# Fitting an antibody to a charged face of a four-helix bundle

The site on this bacterial four-helix bundle protein posed a problem of mixed chemistry. Nonpolar side chains, which favor burial, lay among glutamates and arginines, which are costly to remove from water without a polar partner.

Target sequence: MIARSFRDLKVYQAARNAAGTIFVLSREFPVEERYSLTDQIRRSSRAIKAMIAEAWGRRRYRAVFVNKLDEALGEATETQSWLDDARDSGYVLPEQFDPLDSQYVSIGKMLSRMIDRADDFCKHSPATDYRGISRVEENDSTSEQSSNIDEFFA

Starting antibody Fv, heavy and light variable domains: VH: EVQLVQSGAEVKKPGSSVKVSCKASGGTFRDYALSWVRQAPGQGLEWMGGIDYFEDILNYAQKFQGRVTITADESTSTAYMELSSLRSEDTAVYYCARKELSKRRSYDSWGQGTLVTVSS VL: NFMLTQPHSVSESPGKTVTISCTRSSGKIWIYFVYWYQQRPGSAPTTVIYRFRNRPSGVPDRFSGSIDSSSNSASLTISGLKTEDEADYYCQSPENDDNYMVFGGGTKLTVL

Computed backbone of the complex, before any changes:
Amino acid sequence: MIARSFRDLKVYQAARNAAGTIFVLSREFPVEERYSLTDQIRRSSRAIKAMIAEAWGRRRYRAVFVNKLDEALGEATETQSWLDDARDSGYVLPEQFDPLDSQYVSIGKMLSRMIDRADDFCKHSPATDYRGISRVEENDSTSEQSSNIDEFFA
Amino acid sequence: EVQLVQSGAEVKKPGSSVKVSCKASGGTFRDYALSWVRQAPGQGLEWMGGIDYFEDILNYAQKFQGRVTITADESTSTAYMELSSLRSEDTAVYYCARKELSKRRSYDSWGQGTLVTVSS
Amino acid sequence: NFMLTQPHSVSESPGKTVTISCTRSSGKIWIYFVYWYQQRPGSAPTTVIYRFRNRPSGVPDRFSGSIDSSSNSASLTISGLKTEDEADYYCQSPENDDNYMVFGGGTKLTVL
């Protein structure tokens, strides 16, 4: 049985799809923007999914997981800021801006929910906690880690 | 602003090749995209291939892959389309269409068309 | 990849309004700009609408373009029809990731 991948995360798929839309839209931006708005919006939109992948791969470290998702959230809002510039310059129309901006709002909400549920994503070594004493995750019965995060997967 | 003048009509035999030219006056050096589009008698517009000279991306329609070659001579601002292994169904008017990429409101300028007749 | 579907023909009386549809088979209509070309008999195409709704200089304001995301389509609307509007009309949009020109099948407008 194949374990879940960061590619199965709903937020990763949403960020990847939105970055693809940014690429298509920005191909129509004037060539004068190539090393300015076009470059910036492509970089920020692609950084979101990359940081989600990194957070997933390093989720055994809660602080790293949260930090990387926080960075992804920052890149999402930065992408919205560049999208404002594209609209203000007339490169994108309201029919493009509104649905795409809504996609980044949704991505931000999903990232915030993952941060709030960080403990459910993070793996703890049961081997050491303090002075070599193992700590097993405690609940009234058993813990079921994959069930706790199923809502975040496509 | 950009004006496109194409080469004159041609009559060709099946199995031969044709090379149509498209000379631009005005426009930018490499900040443009150019397409070749044909129209058989009584038919619609059919894209054959195109190039984005800014990104150096060249694409051909699958139908023409292997028979069409798009080239340019930058010193004369002239683009070329060569279609080989001609058949009677290649009888059509061939157009070049060019869009400047340096302007926010760019749209295609069209050449006047070149009639290519393929007859035995 | 995708197709753009237009009605084969439309007709209307002078002074009236006609709308020509252009439906995209896959991918979202709002992502890829739509262009409209007019072709009078014996002439090369000319651009009448670019980037969904913009008019080139010299194109009358009775020509307009729009899109509808729910039907995944674009429309060319011509109000105050004149006999000189009788022509073939083509919509065009690029490929997803490439700078291709994908044309609709064309619509013959007859002004009766």

All structures and binding outcomes described here were predicted by computation, and none was measured. Numbering is sequential along each chain. Binder residues are marked heavy or light, and unmarked residues belong to the target. Each design was compared with its parent, the best design up to that point.

## Design 1: light W30->F, I31->V and N96->D

Light W30 lay against T21, Q96 and P99, with a backbone hydrogen bond to Q96. Light I31 touched T21 and V24, while light N96 had no steady partner. Following these changes, the binder was predicted to bind far less tightly. No reliable pose emerged, leaving the cause unresolved.

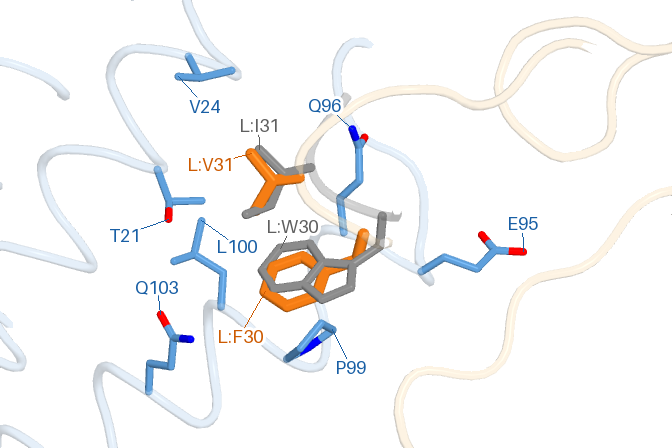
Light W30->F and I31->V are shown near T21, V24, Q96 and P99, with old side chains gray, new ones orange and target residues blue. Here and below, any dashes link polar atoms that lie close in one sampled model; a bond that most other predictions lack is treated as absent in the text.

## Design 2: light W30->S and N99->E

Light W30 spanned T21, Q96 and P99, whereas light N99 only grazed R27. The predicted result was much poorer binding. The complex could not be modelled with confidence, but serine probably could not cover the surface that an indole ring had buried.

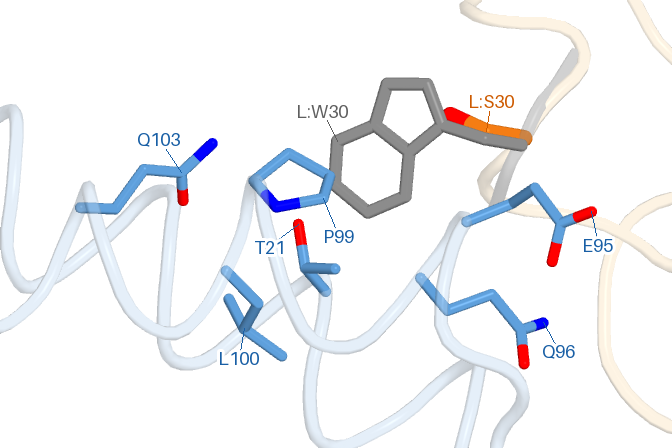
Light W30->S is laid onto the parent's pose near T21, Q96 and P99.

## Design 3: light W30->L and R51->L

Leucines replaced the same tryptophan and light R51, which had hydrogen-bonded to the Y91 backbone. The prediction classed this variant as strongly affinity-lowering. Light L51 met E28, and light L30 touched E95 and Q96 but missed T21 and P99, suggesting that this patch needed a large ring.

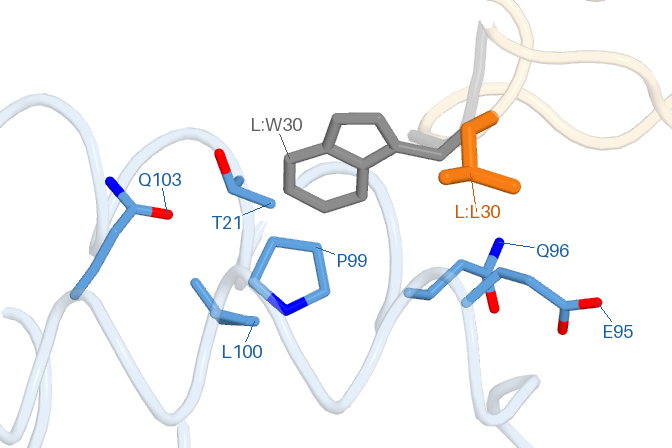
Light W30->L is shown near T21, E95, Q96 and P99.

## Design 4: light Y35->E, R53->W and D98->E

Light R53 formed a salt bridge with E95, while light Y35 and light D98 brushed E28 and R27, respectively. Under these changes, the modelled interface became much weaker. No dependable pose was found, although repulsion between light E35 and target E28 was one possible cause.

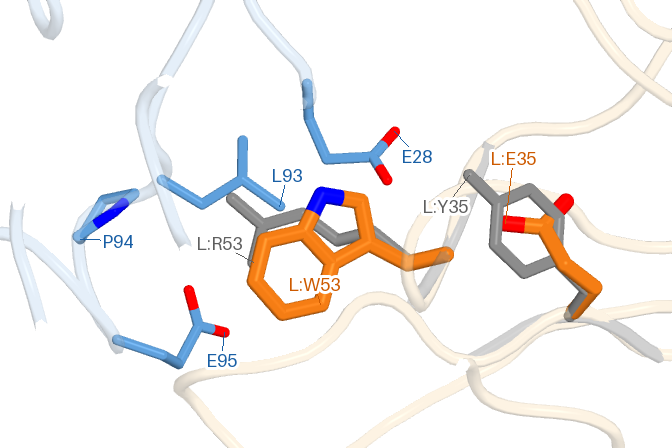
Light R53->W and Y35->E are laid onto the parent's pose near E28, L93 and E95.

## Design 5: heavy F54->V and L101->F

Heavy F54 rested on V31 and R34, and heavy L101 touched V31 and shared a backbone-to-backbone hydrogen bond with it. After both changes, the binder was predicted to bind more tightly, and it became the parent.

Heavy V54 retained only V31, and heavy F101 kept the backbone bond. Heavy D52 gained a salt bridge to R27, while heavy E55 left R34 to lie against R27 and pair with R42. The two changes may together have positioned these existing acids better against the target's arginines.

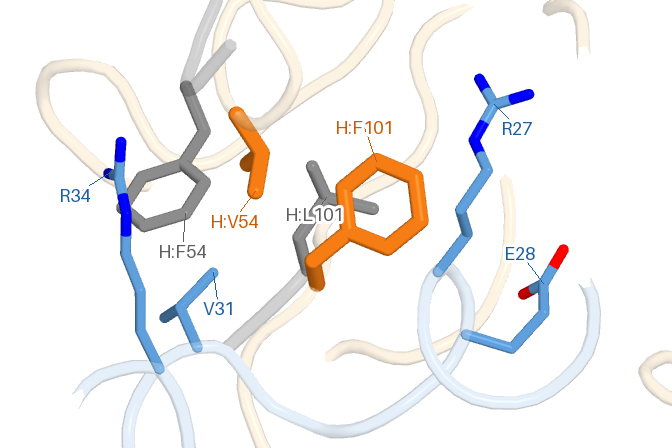
Heavy L101->F and F54->V are shown near R27, E28, V31 and R34.

## Design 6: heavy D52->K, light F52->W and light D97->I

Heavy D52 paired with R27, and light F52 covered L93 and Q96. Light D97 touched F23 and made a backbone hydrogen bond to R27. The computed outcome was poorer binding. Light W52 kept both neighbors, but heavy K52 and light I97 scarcely reached R27, and heavy E55 lost R42. Placing lysine beside arginine plausibly disrupted the charge network.

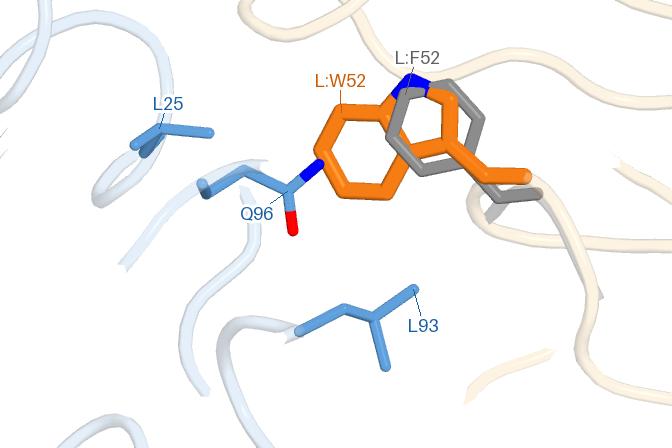
Light F52->W is shown near L25, L93 and Q96.

## Design 7: heavy K103->W and light F52->L

Heavy K103 lay along P30 and Y91, hydrogen-bonding to the latter, and light F52 contacted L93 and Q96. This variant was predicted to be sharply affinity-lowering. Both replacements preserved the packing, and heavy W103 added a backbone bond to E32. The loss of hydrogen bonds to Y91 and, from light D97, to R27 may have outweighed that gain.

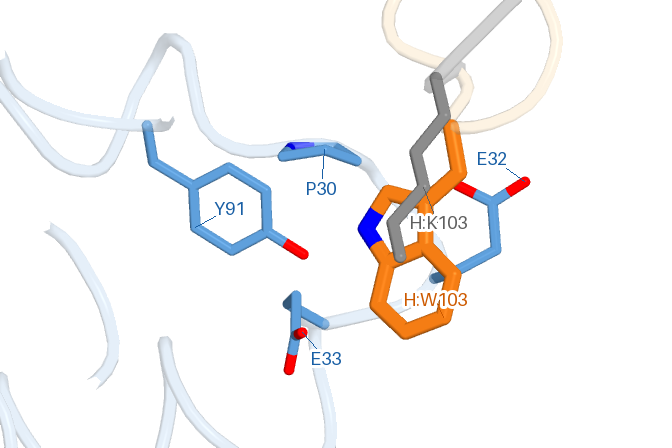
Heavy K103->W is shown near P30, E32 and Y91.

## Design 8: heavy F101->I and light I31->L

Heavy F101 held the V31 backbone, and light I31 sat on T21 and V24. With these changes, the interface was expected to become far weaker. Light L31 additionally reached L25, but heavy I101 lost the backbone bond and only skimmed F29 and P30. Branching at the beta carbon may have distorted the loop.

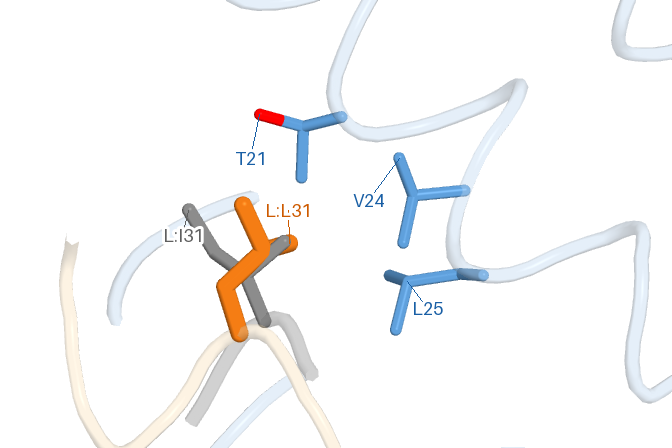
Light I31->L is shown near T21, V24 and L25.

## Design 9: heavy E55->F, heavy F101->A and light R51->G

Heavy E55 engaged R27 and R42, heavy F101 bonded to V31, and light R51 leaned on E28 in this parent. Following the changes, the binder was predicted to hold the target much less tightly. Heavy F55 met R34, heavy A101 had no stable contact, and light G51 hardly reached L93. Losing a salt bridge and the backbone bond together was probably costly.

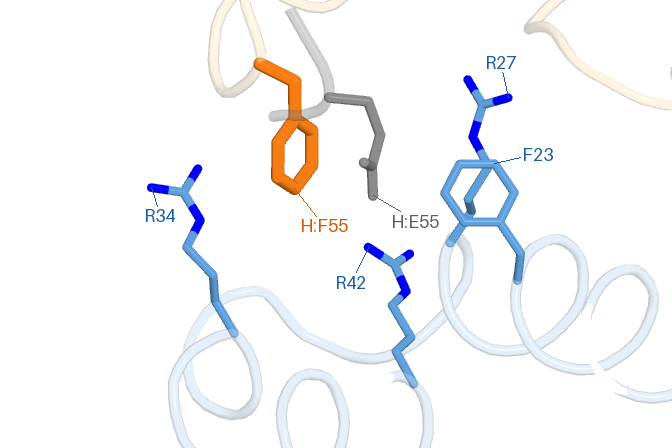
Heavy E55->F is shown near R27, R34 and R42.

## Design 10: heavy F101->M, light I31->V and light D97->W

Heavy F101 bonded to V31, light I31 touched T21 and V24, and light D97 engaged F23 and R27. On balance, predicted binding was essentially unaffected. All these contacts survived, and light W97 also reached G20. Methionine, like leucine and phenylalanine, is sizeable without beta branching, which may have preserved the bond to V31.

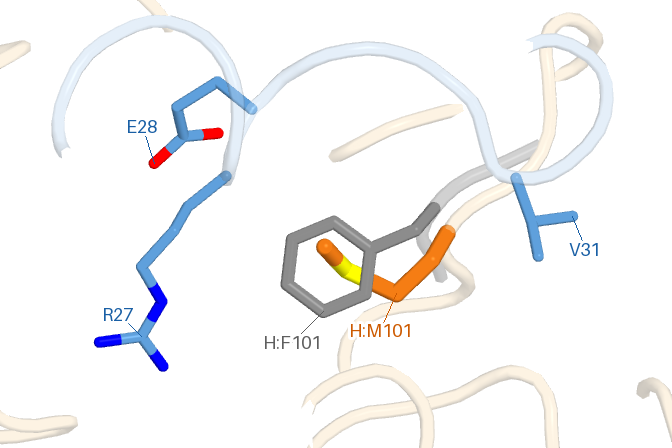
Heavy F101->M is shown near R27, E28 and V31.

## Design 11: light F33->R and D97->E

Light F33 lay across E28 and Q96, and light D97 met F23 and R27. The variant was computed to be affinity-lowering. Light R33 formed a salt bridge with E28 but left Q96, while light E97 lost F23 and the bond to R27. The new ion pair apparently did not repay these losses.

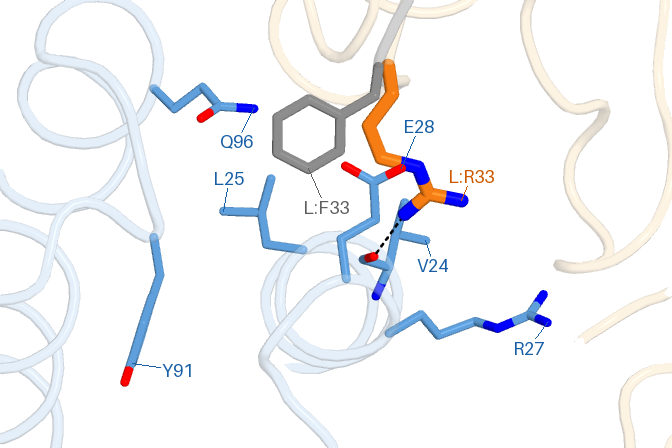
Light F33->R is shown near L25, E28 and Q96.

## Design 12: light I31->D, Y32->W and Y35->M

Light I31 and light Y32 both covered V24, and light Y35 hydrogen-bonded to E28 in this parent. Under these changes, the predicted interface became far weaker. The pose was uncertain, although a carboxylate would be poorly suited to nonpolar V24, and methionine lacks tyrosine's hydroxyl.

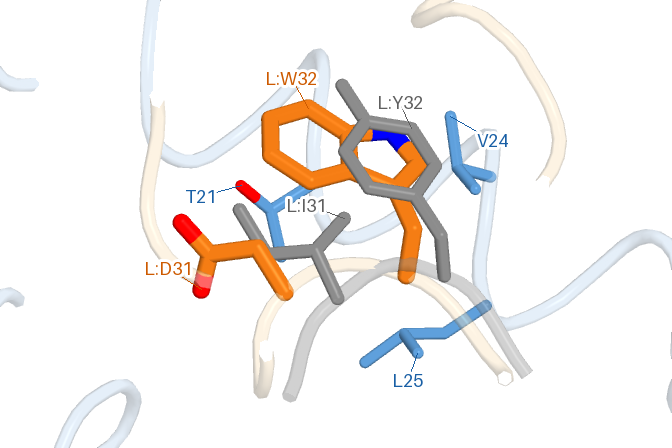
Light I31->D and Y32->W are shown near T21, V24 and L25.

## Design 13: light I31->P, Y32->Q and N99->D

The same pair over V24 was changed along with light N99, a marginal neighbor of R27. Afterward, the binder was expected to bind far less tightly. It could not be placed reliably, perhaps because proline constrained the loop and glutamine offered less nonpolar surface.

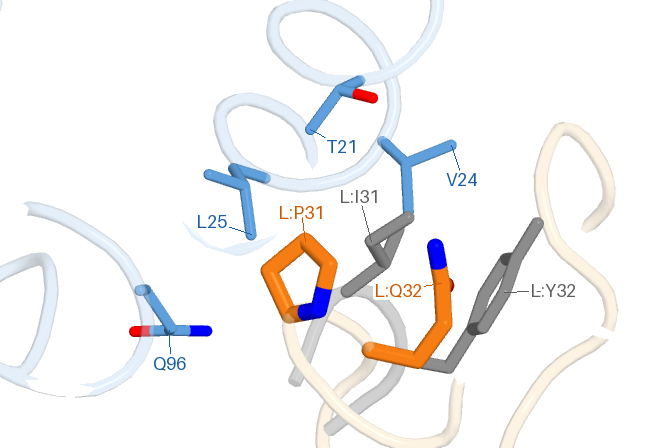
Light I31->P and Y32->Q are laid onto the parent's pose near T21, V24 and L25.

## Design 14: heavy F101->V and light I31->F

Heavy F101 supplied the backbone bond to V31, and light I31 rested on T21 and V24. The prediction was for much poorer binding. Heavy V101 touched P30 and V31 but, like beta-branched isoleucine, lost the bond. Light F31 left V24 for Q96, P99 and L100, possibly crowding light W30, which lost T21.

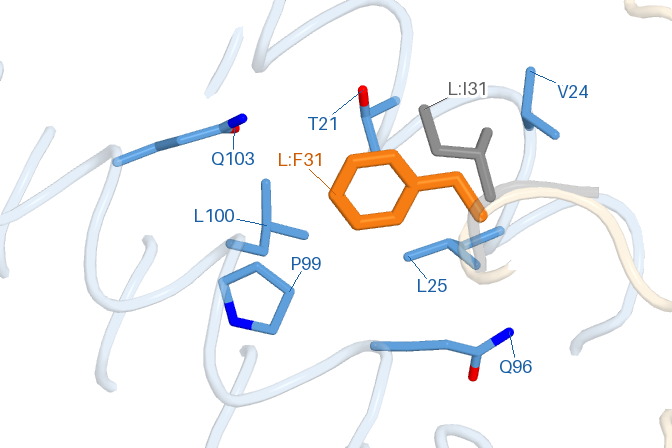
Light I31->F is shown near T21, V24, Q96, P99 and L100.

## Design 15: light E95->Q, D98->E and N99->G

Light E95 had no consistent partner, light D98 made a backbone hydrogen bond to R27, and light N99 grazed that arginine. This variant was predicted to be roughly affinity-preserving. Light Q95 remained unengaged, and light E98 and light G99 only brushed R27, suggesting that the lost bond was dispensable.

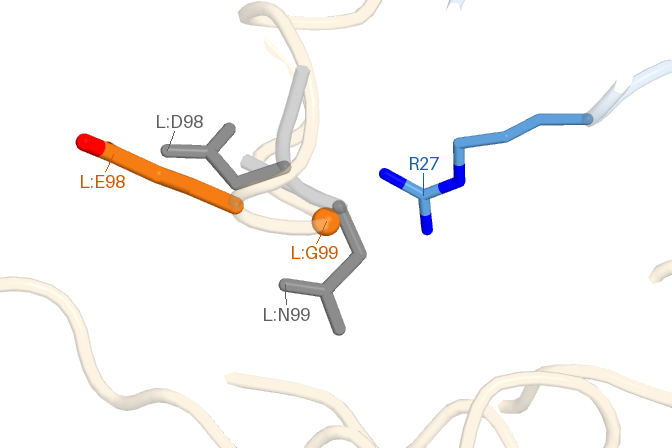
Light D98->E and N99->G are shown near R27.

## Design 16: heavy D31->M, D52->S and E55->D

Heavy D31 touched V31, while heavy D52 and heavy E55 paired with R27 and R42, respectively. With these changes, the modelled interface became much weaker. Heavy M31 kept V31, heavy S52 disengaged, and heavy D55 paired with R27 instead of R42. Light D97 and light D98 also lost their bonds to R27. One short acid seemingly could not serve both arginines.

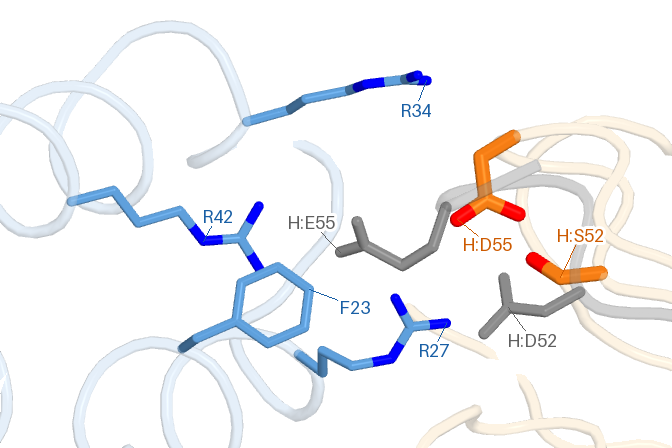
Heavy E55->D and D52->S are shown near R27, R34 and R42.

## Design 17: heavy K103->R, light R53->I and light D97->I

Heavy K103 contacted P30 and Y91, light R53 touched L93 and paired with E95, and light D97 engaged F23 and R27. Following these changes, the binder was predicted to bind more tightly, and all three were kept.

Heavy R103 retained P30 and the hydrogen bond to Y91, adding a salt bridge to E33 along with packing and a backbone bond to E32. Light I53 and light I97 stayed on L93 and F23, respectively, but gave up their polar bonds. Arginine's longer reach toward the acidic residues may have helped, although no design isolated its effect.

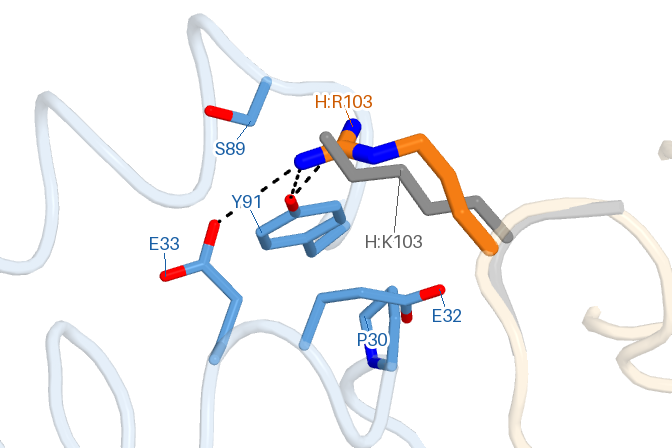
Heavy K103->R is shown near P30, E32, E33 and Y91.

## The accumulated changes

Design 17 was the best overall, carrying heavy F54->V, L101->F and K103->R with light R53->I and D97->I. It was predicted to bind far better than the starting antibody, with a confidently modelled interface.

Final sequence: VH: EVQLVQSGAEVKKPGSSVKVSCKASGGTFRDYALSWVRQAPGQGLEWMGGIDYVEDILNYAQKFQGRVTITADESTSTAYMELSSLRSEDTAVYYCARKEFSRRRSYDSWGQGTLVTVSS VL: NFMLTQPHSVSESPGKTVTISCTRSSGKIWIYFVYWYQQRPGSAPTTVIYRFINRPSGVPDRFSGSIDSSSNSASLTISGLKTEDEADYYCQSPENIDNYMVFGGGTKLTVL

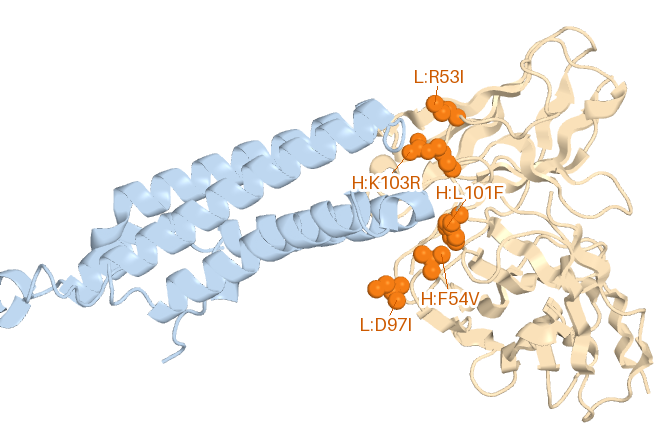
The final complex is shown with the target pale blue, the binder pale orange and side chains that differ from the start as orange spheres.

On the light chain, the predictions favored nonpolar coverage: tryptophan at position 30 over T21, Q96, P99 and L100, isoleucine or valine at 31 and tyrosine at 32 against V24, and phenylalanine at 33 and tyrosine at 35 beside E28. Light F52 and light I53 covered L93, while light position 97 accepted varied side chains near F23.

On the heavy chain, they favored complementary charges, with heavy D52 and heavy E55 facing R27 and R42, the unchanged heavy K99 facing E28, and heavy R103 reaching E33. Target V31 was best met by heavy V54 together with phenylalanine or methionine at heavy position 101, keeping the backbone hydrogen bond.

Because changes always came in groups, each preference remains an inference. Within that limit, the predictions argued against shrinking light W30, placing charge, proline or a large ring at light position 31, using alanine or beta-branched residues at heavy position 101, and removing the acids that faced the target's arginines.